Editing an antibody Fv against a cold-shock protein from Actinomycetota

Target cold-shock protein: MPQGTIKSFDHGTRSGSLVLDDMTEFAYDTATFQASALAELRIGQRVRFDLEGSGDDRRVTNLQLVSL

Starting Fv, numbered sequentially along each chain: VH: QVQLVQSGAEVKKPGSSVKVSCKASGGSLSDHIVGWVRQAPGQGLEWVGSVLPLIDQTNYARKFQGRVTITADKSSNIAYMELTSLRFEDTAVYYCARADHLSSGGNRYSLAWKMAVWGQGTTVTVSS VL: QSALTQPPSASGSPGQSVTISCTGTYNNIGGGEFVSWYQQHAGKVPKLMIFEDSKRPSGVPDRFSGSKSGNTASLTVSGLQAEDEADYYCSSLDSSLSEVVFGGGTKLTVL

Structure prediction before any mutation:
Amino acid sequence: MPQGTIKSFDHGTRSGSLVLDDMTEFAYDTATFQASALAELRIGQRVRFDLEGSGDDRRVTNLQLVSL
Amino acid sequence: QVQLVQSGAEVKKPGSSVKVSCKASGGSLSDHIVGWVRQAPGQGLEWVGSVLPLIDQTNYARKFQGRVTITADKSSNIAYMELTSLRFEDTAVYYCARADHLSSGGNRYSLAWKMAVWGQGTTVTVSS
Amino acid sequence: QSALTQPPSASGSPGQSVTISCTGTYNNIGGGEFVSWYQQHAGKVPKLMIFEDSKRPSGVPDRFSGSKSGNTASLTVSGLQAEDEADYYCSSLDSSLSEVVFGGGTKLTVL
């Protein structure tokens, strides 16, 4: 599973963005956040996730915390 | 509009170090990727490395790994690039650049490398 | 050598169209990584002309267009003008290197 770091979390929309170690930035949508069963995400949290799809259509799924 | 102003030209001896600063005004560096790109005389553009100040995350080209340190001070809105063990082939203009944010409207993928704002460049000359 | 291959030069007469190619691999352009294009006049700083393969920043005229197919991205300059004479660089992320890569640059001459 790729890993990344939370860059933003909008409490209103419950969506945001994360960055991979190579600085590639991906959005995660509300549906992905809700499926994670997390209460919130904070800037700087380490996460693991899947990328579904290919090329420009890749989207973040299966979002989980890594840091303990 | 955001502007990036870099520190002045440097003349350095082989084996020494240089630290170039890049101060932003009219906008923040904190939540933007700041990249460093160099250009040797008569040559093309070459990526050195990047920092995302918000989370203190860096990525360096393998060519510079072990010799480069890229940092940022979020409170002063300044990014820095330090290059050590200077060689003659490190003679170049060094640019800082700030990437734009992820596009709105549901874009699930954004490239860190849409460098919209560039500093004026800092000439580093390595000579004996 | 550059990870992205550009022709070293291109030329055209005023009013014509010129296309500059940028060829990579599956690890960058061919793998779906976005391409950016930069214009650099002699002695000046680079300017972003195209991002996300085909999008133009505000202030860039629509005679500059970008496209991508397979491993190759293209910058087309239509209605060529004297001020378009500059160096042009493509850029992409390379996933195998985890690095930003540039093409070697193309010097566009307006005849």
């Amino acid at each position: 599973m790729p890993q990344g770091t939370i860059k933003s979390f909008d409490h209103g929309t419950r969506s945001g963005s994360l960055v991979l170690d190579d600085m590639t930035e991906f959005a995660y949508d509300t549906a992905t956040f809700q499926a994670s069963a997390l209460a919130e995400l904070r800037i700087g949290q380490r996460v693991r996730f899947d990328l579904e799809g290919s090329g420009d259509d890749r989207r973040v799924t299966n979002l989980q915390l890594v840091s303990l | 509009q955001v502007q990036l102003v870099q520190s002045g030209a440097e003349v350095k001896k082989p084996g020494s170090s240089v630290k170039v600063s890049c101060k932003a005004s009219g906008g923040s560096l904190s939540d933007h990727i700041v990249g460093w790109v160099r250009q040797a005389p008569g040559q093309g553009l070459e990526w050195v490395g990047s920092v995302l100040p918000l989370i203190d995350q860096t990525n360096y080209a393998r060519k510079f790994q072990g010799r480069v340190t890229i940092t940022a001070d979020k409170s002063s809105n300044i990014a820095y690039m330090e290059l050590t063990s200077l060689r003659f082939e490190d003679t170049a203009v060094y640019y800082c650049a700030r990437a734009d944010h992820l596009s709105s409207g549901g874009n699930r993928y954004s490239l860190a490398w849409k460098m919209a704002v560039w500093g004026q460049g800092t000439t580093v000359t390595v000579s004996s | 050598q550059s990870a992205l291959t550009q022709p070293p030069s291109a030329s055209g007469s005023p009013g014509q169209s010129v296309t500059i190619s940028c060829t990579g691999t599956y690890n960058n352009i061919g793998g779906g990584e976005f391409v950016s294009w930069y214009q650099q006049h002699a002695g000046k700083v680079p300017k972003l002309m195209i991002f996300e393969d085909s999008k133009r920043p505000s202030g860039v005229p629509d005679r500059f267009s970008g496209s991508k197919s397979g491993n190759t991205a293209s910058l087309t300059v239509s209605g060529l003008q004297a001020e378009d004479e500059a160096d042009y660089y493509c850029s992409s992320l390379d996933s195998s290197l985890s690095e930003v890569v540039f093409g070697g640059g193309t010097k566009l001459t307006v005849l």

All structures and binding changes here are computed predictions, and none has been confirmed by measurement.

Design 1. The edits are VH Q57->M and VH H101->R. In CDR-H2, Q57 hydrogen-bonds to the backbone of target L20 and rests on target M23, while H101 in CDR-H3 grazes target K7. For binding to the target, the pair is predicted to be neutral, so the starting Fv remains the current lead. M57 gives up the hydrogen bond but lies against target V19, L20, D21 and M23, perhaps an even trade. R101 puts a positive charge near that of target K7.

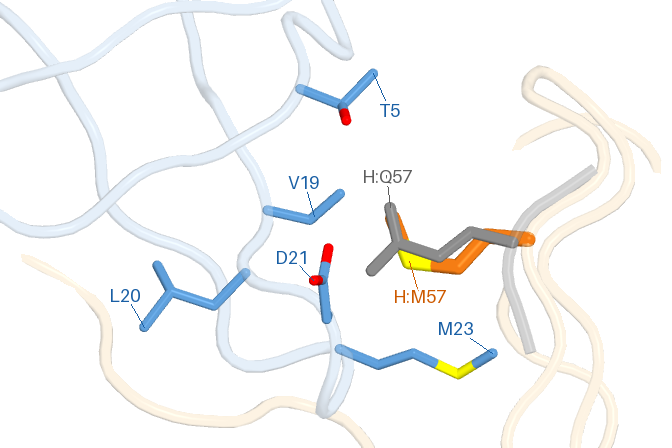
VH Q57->M beside target T5, V19, L20, D21 and M23, with the old side chain gray, the new one orange and target residues blue. Throughout, dashed lines are the polar contacts of just the one model drawn; some don't hold up in repeat predictions, and the text doesn't count them.

Design 2. VH D31->G in CDR-H1 comes with VL F34->I in CDR-L1. The backbone of D31 hydrogen-bonds to target K7, and F34 leans on target D56. The mutant's predicted binding is diminished, and the edits are dropped. G31 keeps the backbone bond, but I34 hardly reaches target D56. The cost could come from losing the aromatic ring, or from losing a negative charge near the target lysine.

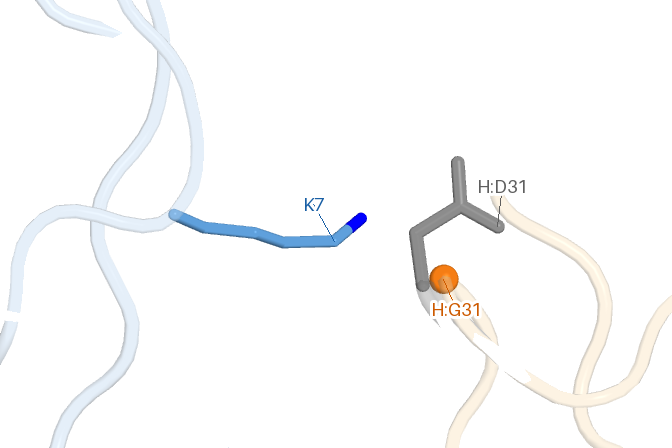
VH D31->G beside target K7.

Design 3. VH N107->Y in CDR-H3 is paired with VL S98->N in CDR-L3. The old residues only brush target A27 and D22, respectively. This variant's predicted affinity sinks below the current lead's, and neither edit is kept. Y107 settles on target R59 and N98 on target D22, but VH L102 loses contact with target A27. The larger side chains may gain their contacts by displacing a neighbor.

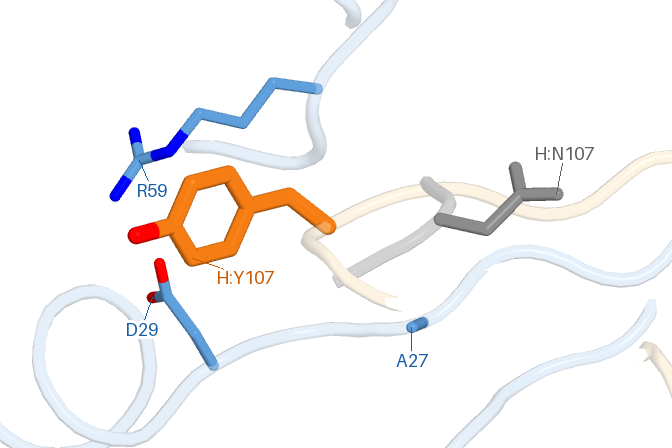
VH N107->Y with target A27, D29 and R59, the old binder overlaid on the new pose.

Design 4. The edits are VH A112->D in CDR-H3 and VL E33->A in CDR-L1. A112 lightly touches target M23, and E33 lightly touches target R58. Together they reduce modelled target engagement, so the current lead stands. Neither new residue holds a steady target contact, although VH W113 now meets target M23. Burying an aspartate or removing an attraction to the target arginine could each be costly.

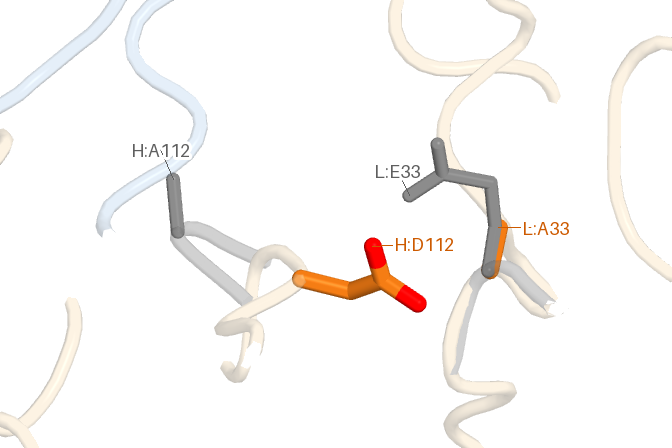
VH A112->D and VL E33->A, the old binder overlaid on the new pose, with no target residue close enough to draw.

Design 5. The single edit VH W113->E replaces a CDR-H3 tryptophan that has no steady target contact. The predicted interaction is strengthened, and this variant becomes the current lead. E113 rests against target M23. That contact alone is a weak explanation, since W113 also reaches M23 in designs 2 and 4. Removing the bulky ring may let the loop sit more comfortably.

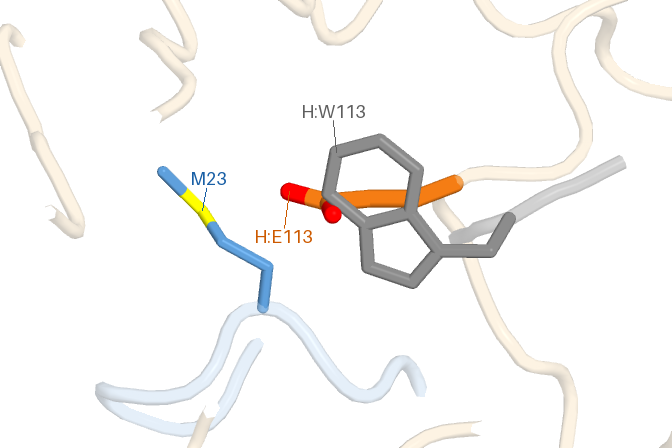
VH W113->E beside target M23.

Design 6. VH L52->S in CDR-H2 is combined with VH Y109->F in CDR-H3. L52 covers target V19 and M23, and Y109 lies against target T24, F26 and R58. The pair is predicted to be strongly detrimental to binding and is discarded. The complex cannot be modelled with confidence, so there are no new contacts to read. Serine would leave a hydrophobic patch poorly covered, though the missing tyrosine hydroxyl may also matter.

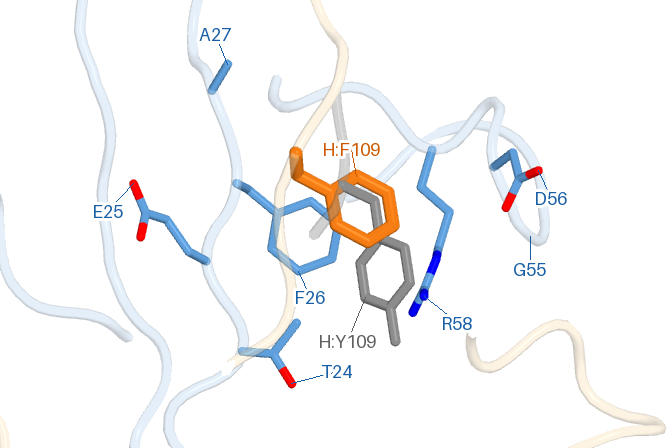
VH Y109->F with target T24, E25, F26, A27, G55, D56 and R58.

Design 7. VH L54->F and VH T58->S both fall in CDR-H2. L54 sits against target K7 and I43, while T58 skims target D21 and M23. Predicted binding is greatly diminished in this mutant, and the current lead is unchanged. No reliable pose emerges. A rigid phenyl ring may be too large for position 54, but its effect cannot be separated from that of the serine.

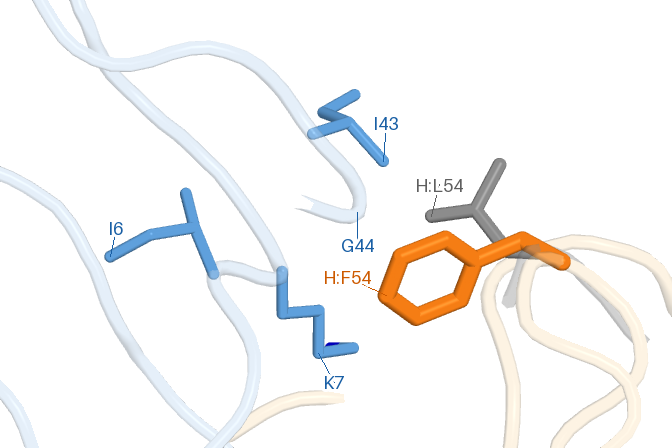
VH L54->F with target I6, K7, I43 and G44.

Design 8. The edits are VH L52->F and VH E113->K. L52 contacts target V19 and M23, and E113 also contacts target M23. The variant's predicted affinity falls far below the current lead's, and it is set aside. Again the binding pose is uncertain. Both a smaller and a larger residue at 52 have now accompanied large losses, which suggests a snug fit for leucine, though the charge reversal at 113 could be responsible here.

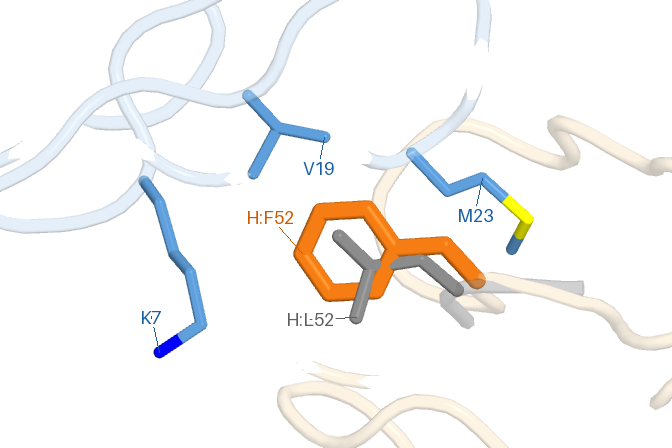
VH L52->F with target K7, V19 and M23.

Design 9. VH Y109->L and VH L111->T alter CDR-H3. Y109 lies on target T24, F26 and R58, whereas L111 has no lasting target contact. Modelled engagement improves, and both edits join the current lead. L109 forms a backbone-to-backbone hydrogen bond with target E25 and nestles against target E25 and A27, while T111 meets target T24. VH S50 also gains contact with target M23. The smaller residues probably help the loop lie along this target strand, even though VL E33 ends up near the like-charged target D22.

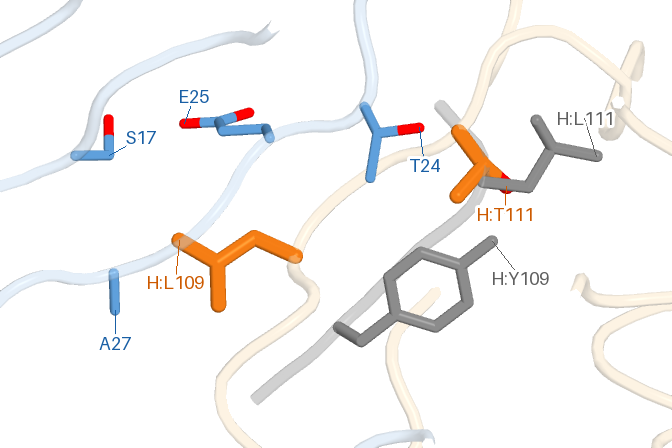
VH Y109->L and VH L111->T with target S17, T24, E25 and A27, the old binder overlaid on the new pose.

Design 10. VH Q57->M is now made alone. The glutamine still bonds to the backbone of target L20 and touches target M23. The predicted interaction is about the same, and the current lead keeps Q57. M57 lies against target V19 and M23. As in design 1, hydrophobic contact seems to make up for the lost hydrogen bond without adding anything more.

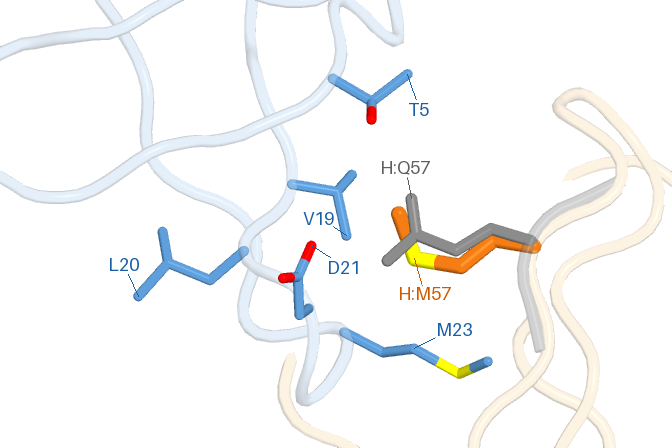
VH Q57->M with target T5, V19, L20, D21 and M23.

Design 11. VL L93->K changes a CDR-L3 leucine that rests on target D22. The edit is predicted to be detrimental to binding and is not carried forward. K93 forms a salt bridge with target D22 and a hydrogen bond to target T24, while VH S50 loses target M23 and VH N59 gains it. These attractive-looking contacts do not explain the result. One possibility is that stripping water from the lysine costs more than its new bonds repay.

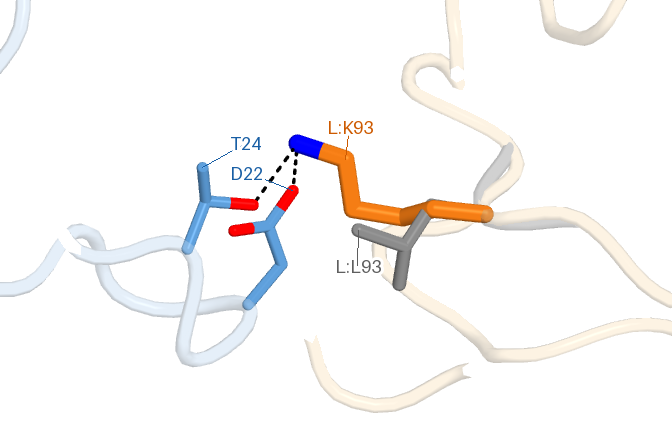
VL L93->K beside target D22 and T24.

Design 12. VH L109->Y restores the original tyrosine while leaving VH T111 in place. L109 has its backbone bond to target E25 and contacts target E25 and A27. The mutant's predicted binding is diminished, so leucine stays. Y109 touches target E25 but loses the backbone bond and the A27 contact. This single edit shows that the predictions prefer leucine in this setting, probably for its fit against the strand. It does not tell us what T111 contributes.

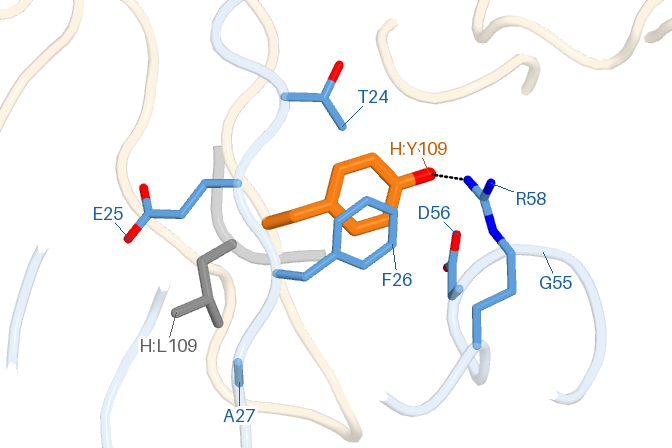
VH L109->Y with target T24, E25, F26, A27, G55, D56 and R58.

Design 13. VH A112->E and VH K114->Q lie in CDR-H3. A112 now grazes target D22, and K114 has no steady target contact. The variant's predicted affinity drops far below the current lead's, and both edits are dropped. E112 presses on target M23, which VH S50 no longer contacts. Q114 stays off the target, and VH S110 gains a hydrogen bond to target E25. As in design 4, an acid at 112 may be unwelcome near target D22 and M23, although neither design tests it alone.

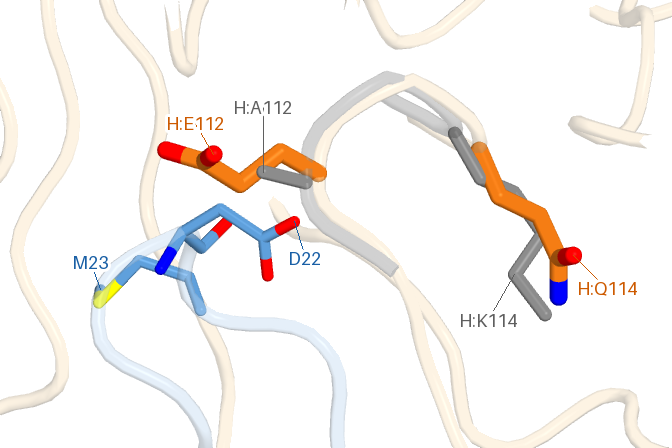
VH A112->E and VH K114->Q with target D22 and M23.

Design 14. VH L54->G is paired with VH H101->R. L54 lies against target K7 and I43, and H101 just reaches target K7. The pair improves modelled engagement and enters the current lead. G54 barely contacts target I43, while R101 forms a salt bridge with target E25 despite lying near the positive target K7. That bridge, absent in design 1, is a plausible source of the gain. Glycine may also give CDR-H2 room to adjust, so neither edit can take sole credit.

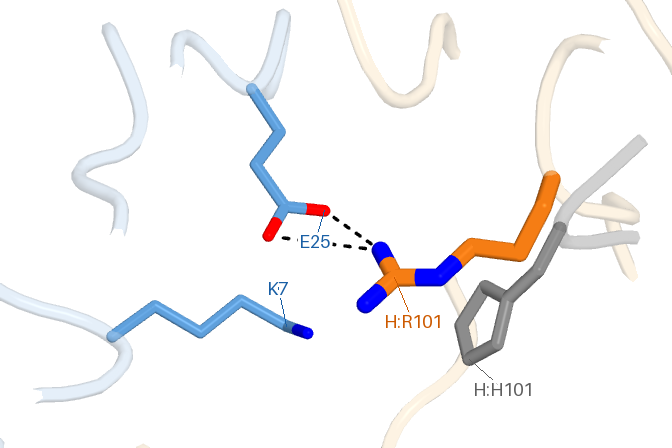
VH H101->R beside target K7 and E25.

Design 15. VH R101->H and VH L109->Y restore two starting residues. R101 bridges to target E25 near target K7, and L109 bonds to the backbone of target E25 and touches target A27. The predicted interaction is greatly weakened, and the current lead holds. H101 only grazes target K7. Y109 keeps the backbone bond this time and contacts target S17, E25 and A27, so a broken bond cannot be the general reason tyrosine fares poorly. The drop exceeds that in design 12, consistent with the lost salt bridge mattering too.

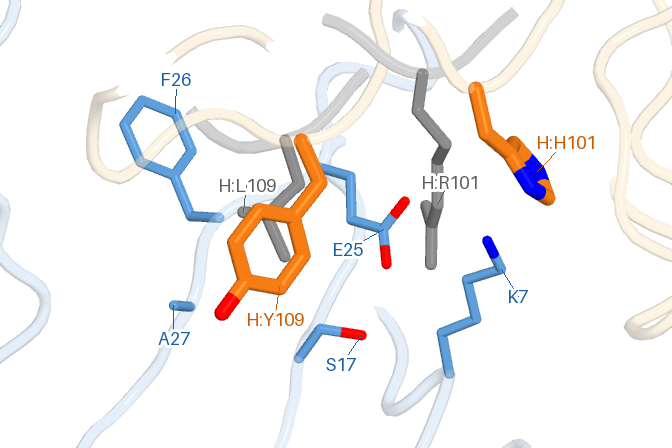
VH L109->Y and VH R101->H with target K7, S17, E25, F26 and A27.

Design 16. The edits are VH S50->W in CDR-H2 and VL S98->G. S50 sits against target M23, and S98 brushes target D22. The pair is predicted to be strongly detrimental to binding and is not kept. W50 and VH W47 both contact target M23, and G98 skims target D22 and M23. However, VH L52 loses target M23, and VH Q57 trades its bond to the backbone of target L20 for one to target D21. The tryptophan probably crowds the space around the methionine.

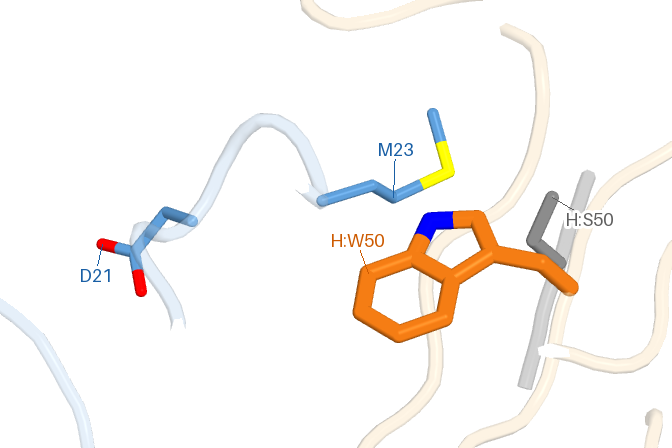
VH S50->W beside target D21 and M23.

Design 17. VH G106->W and VH N107->Y are neighbors in CDR-H3. G106 grazes target D56, while N107 now hydrogen-bonds to the backbones of target A27 and R58. The mutant's predicted binding is greatly diminished, and the edits are discarded. W106 barely reaches target A27. Y107 keeps the A27 bond, adds one to target D29 and lies on target R58 and R59, but the R58 backbone bond is gone, as is a bond from VH Q57 to target T5. Two large rings may distort a turn that relies on glycine's flexibility.

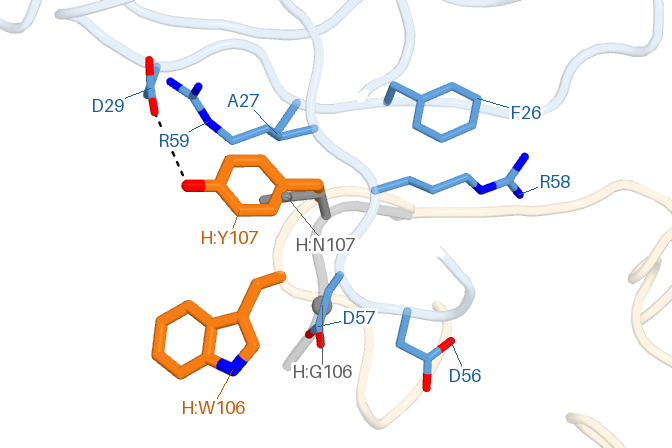
VH N107->Y and VH G106->W with target F26, A27, D29, D56, D57, R58 and R59.

The best overall is design 14, which carries VH L54->G, H101->R, Y109->L, L111->T and W113->E with VL unchanged. It is predicted to bind far better than the starting Fv, and its interface is modelled with confidence.

Final Fv: VH: QVQLVQSGAEVKKPGSSVKVSCKASGGSLSDHIVGWVRQAPGQGLEWVGSVLPGIDQTNYARKFQGRVTITADKSSNIAYMELTSLRFEDTAVYYCARADRLSSGGNRLSTAEKMAVWGQGTTVTVSS VL: QSALTQPPSASGSPGQSVTISCTGTYNNIGGGEFVSWYQQHAGKVPKLMIFEDSKRPSGVPDRFSGSKSGNTASLTVSGLQAEDEADYYCSSLDSSLSEVVFGGGTKLTVL

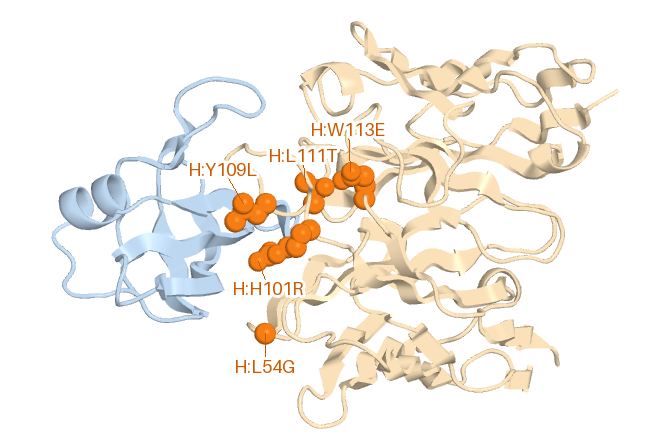
The whole final complex, with the target pale blue, the binder pale orange and side chains that differ from the start as orange spheres.

The predictions favor a binder that lays CDR-H3 along the target strand from T24 to A27. VH N107, L109 and S110 make the backbone hydrogen bonds, and VH T111 contacts target T24. Leucine is preferred to tyrosine at VH 109, and glutamate to tryptophan at VH 113. Arginines appear to suit the nearby acids, with VH R101 pairing with target E25 and VH R108, which is never edited, pairing with target D56.

The other anchor is target M23, surrounded by VH I33, S50 and L52. Here the predictions favor keeping a small residue at VH 50 and leucine at VH 52, while VH 57 accepts glutamine or methionine. At the edges, VH I55 covers target T5 and I43, VL F34 rests on target D56, and VL L93 is preferred to lysine against target D22.

The predictions argue against added aromatic bulk at VH 50, 52, 54, 106 and 107, and against acids at VH 112, though all these warnings come from paired edits. They favor side chains that fit the existing space, since extra contacts, even a salt bridge, do not reliably improve predicted binding.